# Editing a minibinder against a phage ABA sandwich domain

The target is a phage ABA sandwich domain-containing protein from Paenibacillus.

Target sequence: MTQVKDKTDQQLNRALAELMGYSVTAKKGYWLKNPDGTIIADPFSRSTEEIAWTWAPDYCTDPAASLEVQAKALELNYKAYIDHLDEFVNTDELAICSEPSYRAIASLLLASPRERAEAAYVTLQGEK

Starting binder: SEYEELMEKYIAPHLTEAQRAELRRIFAESKSKAERNARLSAFLAKNIHSDEVMQNFIEALMQ

Predicted starting complex, target first:
């Protein structure tokens, strides 16, 4: 739980990309391969694995990318995802009230890309 | 160079004459590998939009 908050955006983006099925192929340089098998790389800047991973989606900053990992986490385990997101977003309210407040729900809908990425990582890592 | 040969084989057929001239200038005028590579990266990003063309070129580089 607390370890995900210690990750940089770069570290979290790579960890999520791995869980989403991205990989790096080492064959005369380092090449990011997306889940459908196509290569996402700069052919002229490919000397390290770290460079290849910079081509992964920016889940922590890009709203569209963050919603992609949210959708995957919800599909896998919506209860776990919502519980984790609530922990990151709604520190002042009890998540287990008999009826959720509209304010708490609105806070989940307004979560940042980074908060979505954190909750998605914890969910996807726990549910291999 | 190997990059020049591969660009001529896999990229040049998909370029206009003006784009081919620009590509030749990059190889002729760049003063370092770093400058050449940066200009080639920008050139591909600007001028090649087909995933298939890029995948064929990438596969050739991996050989």
């Amino acid at each position: 739980m607390t370890q995900v908050k210690d990750k940089t955006d770069q570290q979290l983006n790579r960890a999520l990309a791995e869980l989403m099925g991205y990989s790096v192929t080492a064959k005369k340089g380092y090449w990011l391969k997306n889940p459908d098998g196509t290569i996402i790389a700069d052919p002229f800047s490919r000397s390290t694995e770290e460079i290849a991973w910079t081509w992964a989606p920016d889940y922590c900053t890009d709203p569209a990318a963050s919603l992609e990992v949210q959708a995957k986490a919800l599909e896998l385990n919506y209860k776990a995802y919502i519980d984790h997101l609530d922990e990151f977003v709604n520190t002042d309210e009890l998540a287990i009230c008999s009826e959720p407040s509209y304010r708490a729900i609105a806070s989940l809908l307004l979560a940042s890309p980074r908060e979505r990425a954190e909750a998605a990582y914890v969910t996807l890592q726990g549910e291999k | 160079s190997e990059y020049e040969e591969l660009m001529e084989k896999y990229i040049a057929p998909h370029l206009t004459e003006a784009q081919r001239a620009e590509l030749r200038r990059i190889f002729a005028e760049s003063k370092s590998k770093a400058e050449r590579n940066a200009r080639l990266s920008a050139f591909l990003a600007k001028n090649i939009h087909s995933d298939e063309v890029m995948q064929n070129f990438i596969e050739a580089l991996m050989q």

Every structure and binding effect described here is a computed prediction, and none has been measured.

## L44->Y + L61->D

Q: Binder L44, in helix 3, rests against target F44, while binder L61, in helix 4, lies against target W31 and P43. What happens when they become tyrosine and aspartate?

A: The pair is predicted to destabilize the complex greatly, so the starting design remains the incumbent, the best so far. The variant has no reliable bound pose. A charge beside nonpolar rings is probably costly, and tyrosine may crowd its site, but their effects cannot be separated.

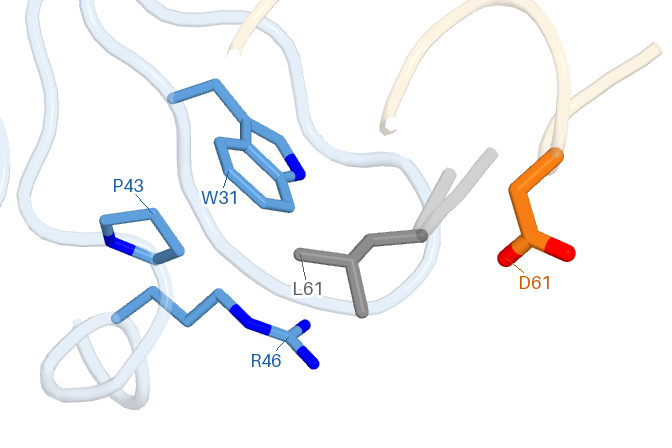
L61->D laid onto the earlier pose, with the old side chain gray, the new one orange, and target W31, P43 and R46 blue. Dashes in these pictures mark polar contacts in a single prediction; the text follows the consensus of the predictions, so the two can differ.

## Q55->Y + M62->Y

Q: In helix 4, binder Q55 touches target T38 and I39 and hydrogen bonds to the I39 backbone. Binder M62 meets target K27 and W31. How do tyrosines fare here?

A: Strong destabilization is predicted, and the variant cannot be placed with confidence. The rigid rings may fit poorly where flexible chains lay, and tyrosine is unlikely to reproduce glutamine's hydrogen bond geometry.

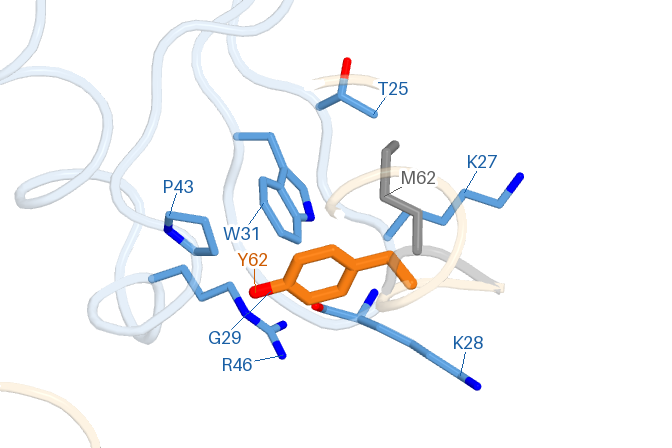
M62->Y laid onto the earlier pose, near target K27, K28 and W31.

## Y3->D + N37->D

Q: Binder Y3, in helix 1, contacts target F44 and hydrogen bonds to target R46. Binder N37, in helix 3, also contacts F44. What does aspartate at both positions do?

A: This variant is predicted to stabilize the complex and becomes the incumbent, carrying both edits forward. Both aspartates touch target F44, the bond to R46 disappears, and binder M7 now reaches F44. Removing the bulky tyrosine may let the methionine settle against the ring, though neither edit can be credited alone.

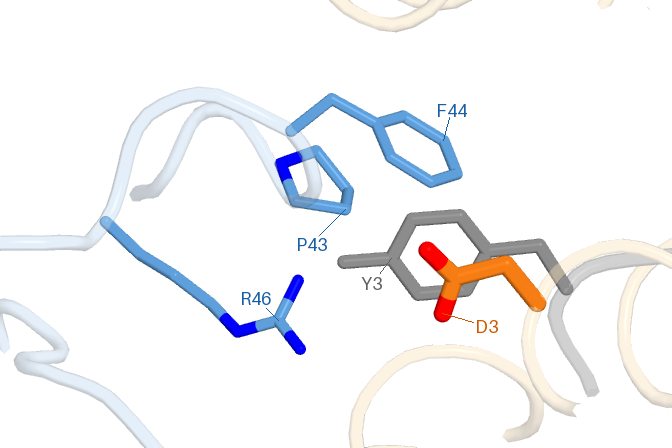
Y3->D with target P43, F44 and R46.

## D37->I + Q55->R

Q: Binder D37 sits against target F44, and binder Q55 hydrogen bonds to the backbone of target I39. What follows from isoleucine and arginine in their places?

A: The edits are predicted to destabilize the complex severely, and no dependable pose emerges. Arginine may be too long to keep the backbone bond, or branched isoleucine may sit awkwardly against the ring.

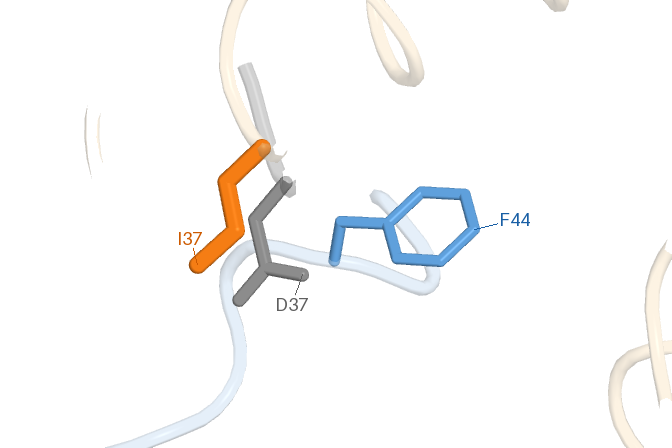
D37->I beside target F44.

## L40->I

Q: Binder L40, in helix 3, presses against target F44. Does swapping it for its isomer matter?

A: Yes, a large destabilization is predicted. I40 still touches target F44, so the contacts do not explain the result. Isoleucine branches closer to the backbone than leucine, which could disturb the local fit or the helix itself.

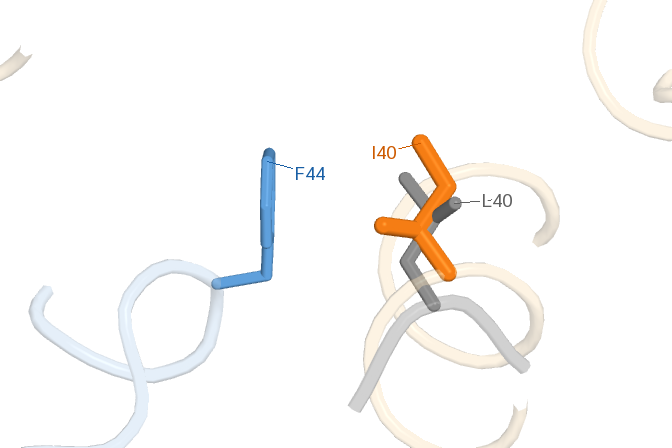
L40->I beside target F44.

## Q55->D + L61->Q

Q: Binder Q55 bonds to the target's I39 backbone, and binder L61 covers target W31 and P43. What is the effect of aspartate and glutamine, respectively?

A: Together they are predicted to destabilize the complex. D55 makes no lasting contact. Q61 keeps the leucine's partners and adds a hydrogen bond to the P43 backbone, while binder M62 reaches target I39. These gains may fail to offset the loss at position 55, where aspartate is shorter and has no side-chain hydrogen bond donor.

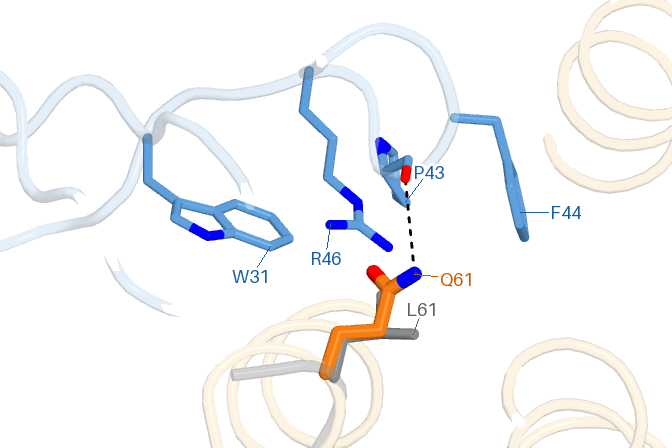
L61->Q with target W31, P43, F44 and R46.

## F57->Q

Q: The ring of binder F57, in helix 4, lies against target P43 and F44. How does glutamine do in its place?

A: This edit alone is predicted to destabilize the complex greatly, leaving no trustworthy pose. Proline and phenylalanine both pair well with aromatic rings, and a smaller, polar amide probably cannot supply the same broad nonpolar surface.

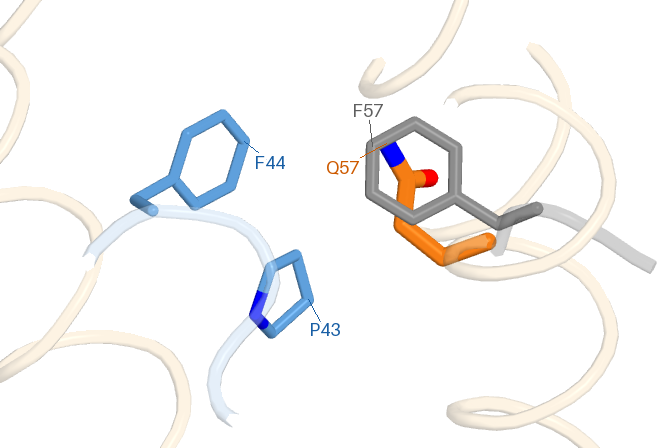
F57->Q with target P43 and F44.

## D37->E + L61->F

Q: Binder D37 touches target F44, and binder L61 touches target W31 and P43. What if each grows, one staying acidic and the other hydrophobic?

A: The prediction is a much less stable complex, with the binder's placement uncertain. Phenylalanine may be too large for the space beside target W31, although the glutamate could also contribute.

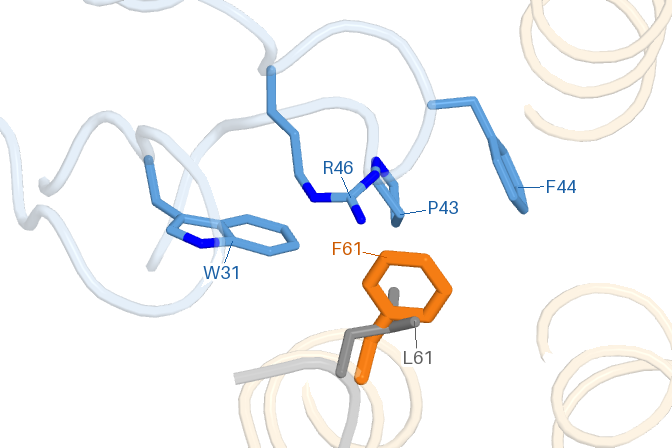
L61->F with target W31, P43, F44 and R46.

## D37->E + Q63->D

Q: Binder D37 lies against target F44, and the backbone of the binder's terminal Q63 hydrogen bonds to target K28. What comes of glutamate at 37 and aspartate at 63?

A: The variant is predicted to destabilize the complex. E37 retains the F44 contact, but D63 only grazes target K28, so an acid near this lysine yields no steady salt bridge. The lost hydrogen bond may account for some of the cost. The previous variant shares D37->E and fares worse, which suggests that L61->F carries a penalty of its own.

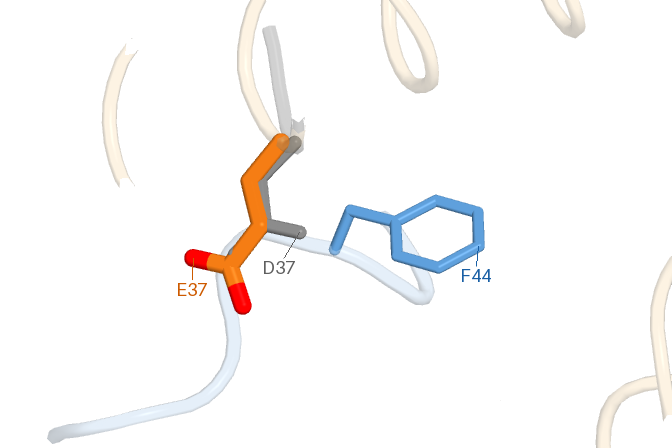
D37->E beside target F44.

## Q55->W + L61->V

Q: Binder Q55 bonds to the backbone of target I39, while binder L61 meets target W31 and P43. What results from enlarging the first to tryptophan and shrinking the second to valine?

A: Heavy destabilization is predicted, with no convincing bound arrangement. Tryptophan probably cannot mimic the glutamine's bond, and valine has both less reach and less preference for a helix than leucine.

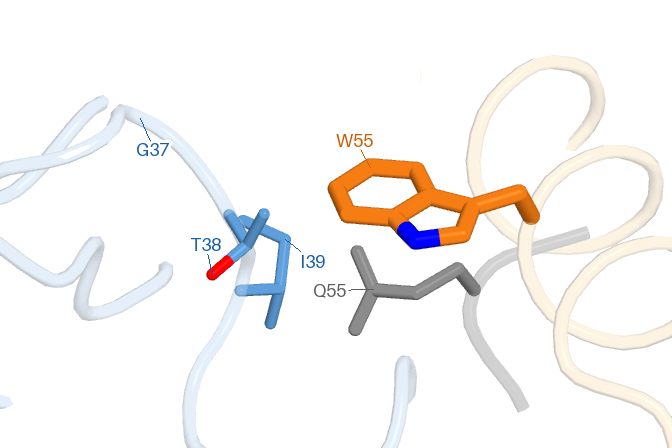
Q55->W with target G37, T38 and I39.

## F57->Q + L61->I

Q: Binder F57 contacts target P43 and F44, and a helical turn away, binder L61 contacts target W31 and P43. How does glutamine at 57 fare alongside isoleucine at 61?

A: The combination is predicted to destabilize the complex sharply, and its pose is unresolved. F57->Q does this alone, so the result says little about isoleucine except that it offers no rescue.

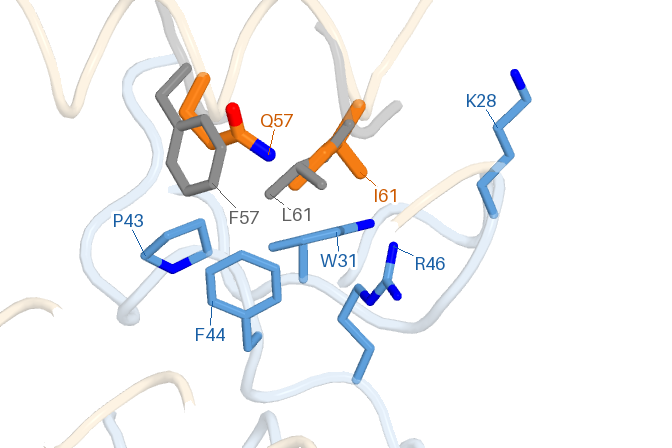
F57->Q + L61->I near target W31, P43 and F44.

## L40->D + L44->D

Q: In the incumbent, binder L40 and L44 both lean on target F44, and L44 also meets target P43. What happens when both become aspartate?

A: A major loss of complex stability is predicted, and no credible pose is found. Burying neighboring negative charges against a phenyl ring would strip them of water without supplying polar partners. They may also unsettle helix 3.

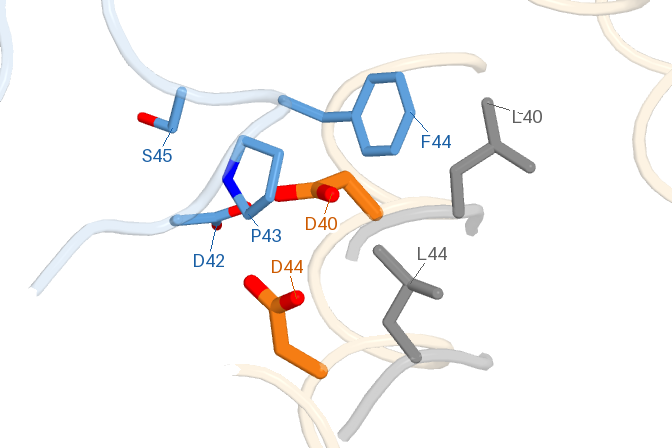
L40->D + L44->D laid onto the earlier pose, with target D42, P43, F44 and S45.

## M7->E

Q: Binder M7, in helix 1, rests on target F44. What does glutamate, similar in length but charged, do there?

A: It is predicted to destabilize the complex. E7 still reaches target F44, so the likely difference lies in the quality of the contact: methionine's polarizable sulfur and methyl group suit an aromatic ring better than a carboxylate does.

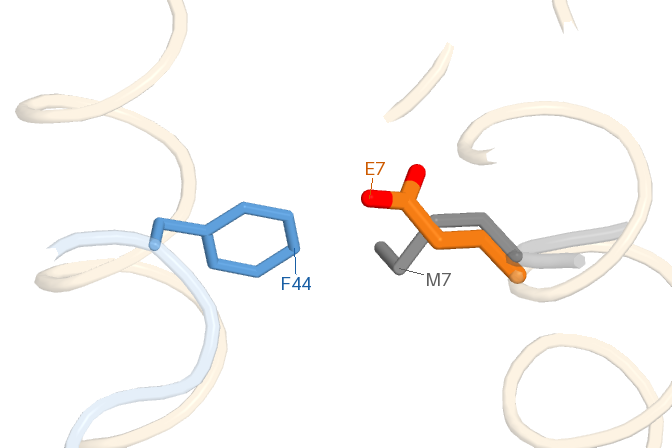
M7->E beside target F44.

## S41->A + I58->L

Q: Binder S41, in helix 3, hydrogen bonds to target D42. Binder I58, in helix 4, fits against target W31 and I39. How do alanine and leucine compare with them?

A: The complex is predicted to be destabilized. A41 merely brushes target D42 and F44. L58 adds target P43 to its contacts and binder M62 gains target K33, but binder M7 and M54 lose target F44 and P43, respectively. Losing the serine hydroxyl and shifting the packing are both plausible causes.

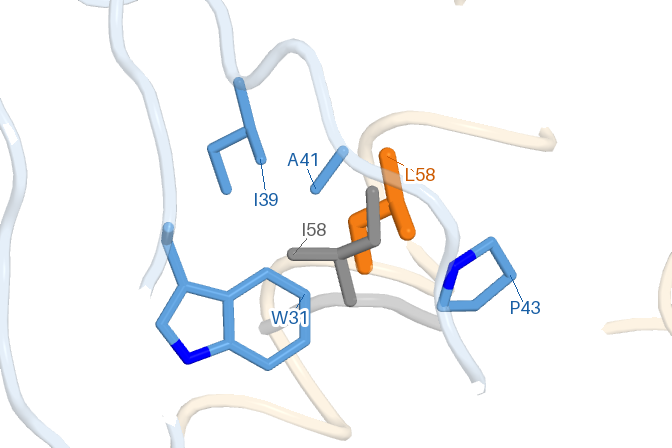
I58->L with target W31, I39, A41 and P43.

## D37->E + I58->L

Q: Binder D37 contacts target F44, and binder I58 contacts target W31 and I39. What if leucine at 58 is paired with glutamate at 37?

A: This pairing is also predicted to destabilize the complex. E37 stays on target F44, L58 adds target P43, and binder M62 picks up target K33 and I39. Those added contacts do not explain the decline. Both edits have appeared in other unfavorable pairs, and neither is isolated here.

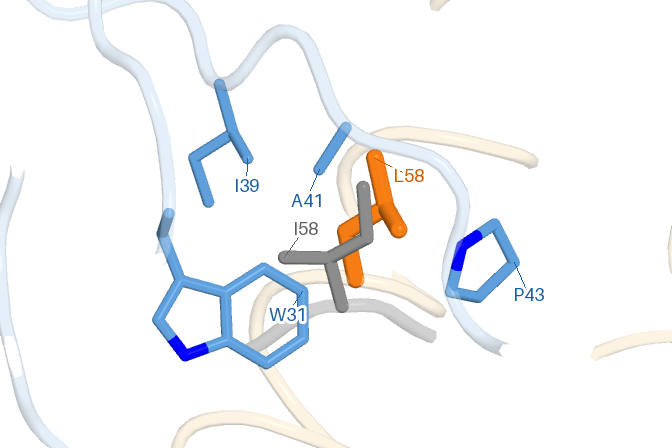
I58->L shown against target W31, I39, A41 and P43.

## E2->H

Q: Binder E2, at the start of helix 1, makes only glancing contact with target K28. What does histidine change?

A: Predicted stability is essentially unchanged, and the incumbent stays. H2 has no persistent contact with the target. The glutamate probably contributes too little in this pose for its replacement to matter.

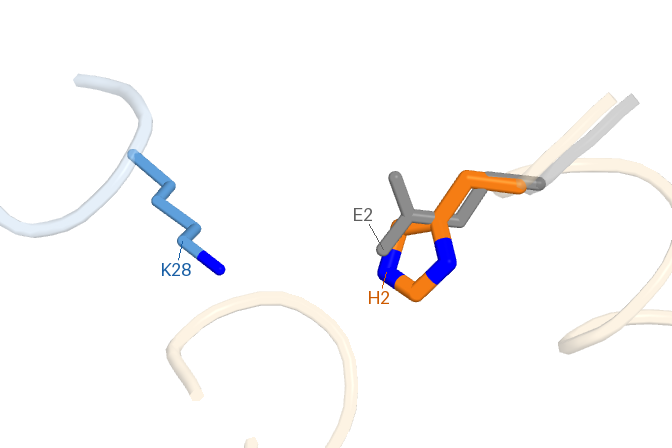
E2->H near target K28.

## M54->F + Q55->I

Q: In helix 4, binder M54 touches target P43, and its neighbor Q55 bonds to the backbone of target I39. What is the effect of phenylalanine and isoleucine here?

A: These edits are predicted to destabilize the complex strongly. F54 still meets target P43, whereas I55 holds no steady contact. Isoleucine's side chain cannot hydrogen bond, which is a likely cause, though the stiffer, larger residue at 54 may share the blame.

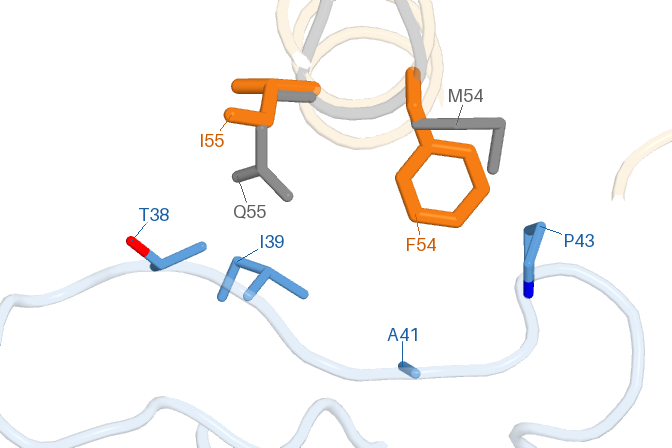
M54->F + Q55->I with target T38, I39, A41 and P43.

## I58->M

Q: Binder I58 sits against target W31 and I39. What happens when this branched side chain becomes an unbranched methionine?

A: The edit is predicted to stabilize the complex greatly, and the variant becomes the incumbent. M58 keeps target W31 and I39 and extends to A41 and P43. Binder M62 gains target I39, while binder L61 gives up P43. Methionine's length and flexibility probably let it follow this nonpolar surface closely. Leucine also reaches target P43 in the earlier pairs, but it does not reach A41.

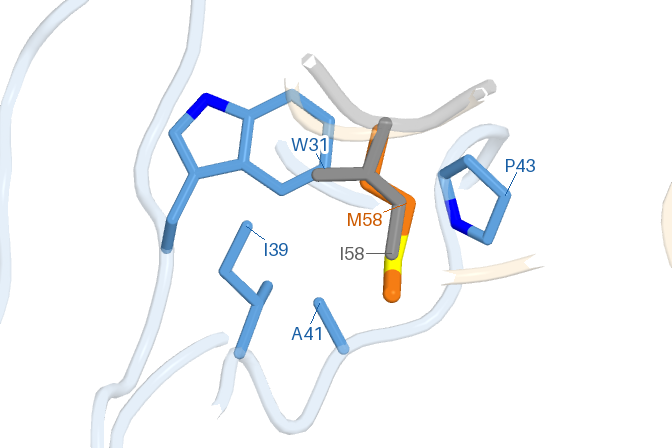
I58->M with target W31, I39, A41 and P43.

## M7->W

Q: Binder M7 still lies against target F44 in the new incumbent. How does tryptophan fare next to that ring?

A: Severe destabilization is predicted, and the variant has no well-defined pose. Aromatic rings can stack favorably, but the rigid indole is probably too bulky for the space that methionine occupies.

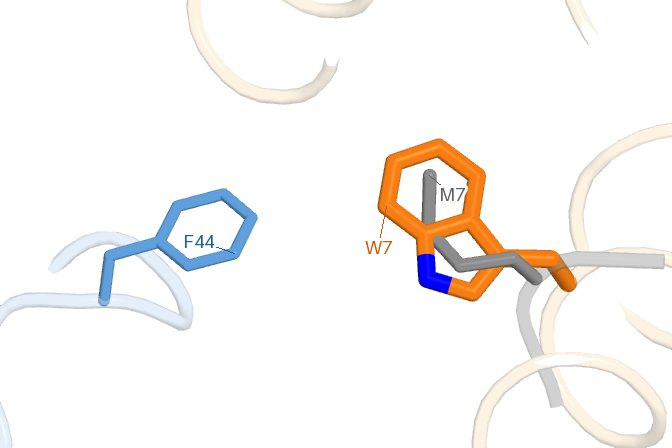
M7->W beside target F44.

## The design with Y3->D + N37->D + I58->M

The best design overall carries these edits. It has a confidently modelled interface and is predicted to form a far more stable complex than the starting binder.

Final sequence: SEDEELMEKYIAPHLTEAQRAELRRIFAESKSKAERDARLSAFLAKNIHSDEVMQNFMEALMQ

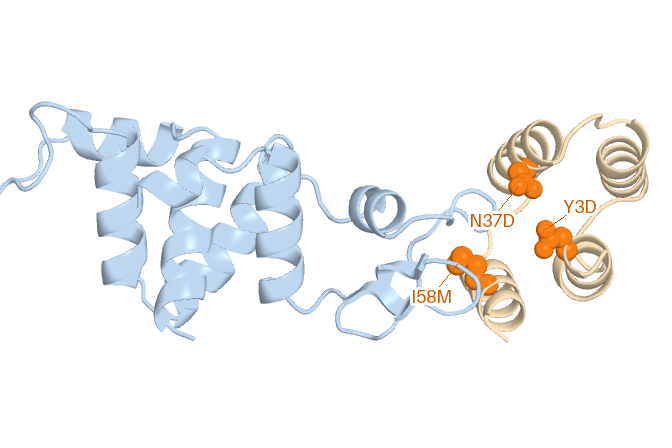
The whole final complex, with the target pale blue, the binder pale orange, and the side chains from Y3->D + N37->D + I58->M as orange spheres.

## What this target wants from a binder

The predictions favor closely fitted nonpolar side chains around target P43 and F44: an aromatic ring at binder position 57, leucines at 40 and 44, and methionines at 7 and 54. Single edits support the choices at 7, 40 and 57, while evidence for the others comes from pairs. Aspartates at binder positions 3 and 37 are favored together, so the cost of charge near target F44 appears to depend on where it sits.

Along target W31, I39, A41 and P43, the clearest predicted gain comes from a flexible methionine at binder position 58, with L61 and M62 also covering target W31. The favored designs keep hydrogen bonds from binder Q55 to the target's I39 backbone, from binder S41 to target D42, and from the binder's Q63 backbone to target K28. Binder E2 forms a salt bridge with K28 in the final model, although replacing it in an earlier incumbent makes little difference.

The predictions argue against charge or great bulk at binder position 7, branching next to the backbone at 40, and a polar amide at 57. Every variant that replaces Q55 or L61 is also disfavored, though each carries a second edit. Extra contacts alone do not ensure a predicted gain, and side-chain shape appears to matter even among residues of similar hydrophobicity.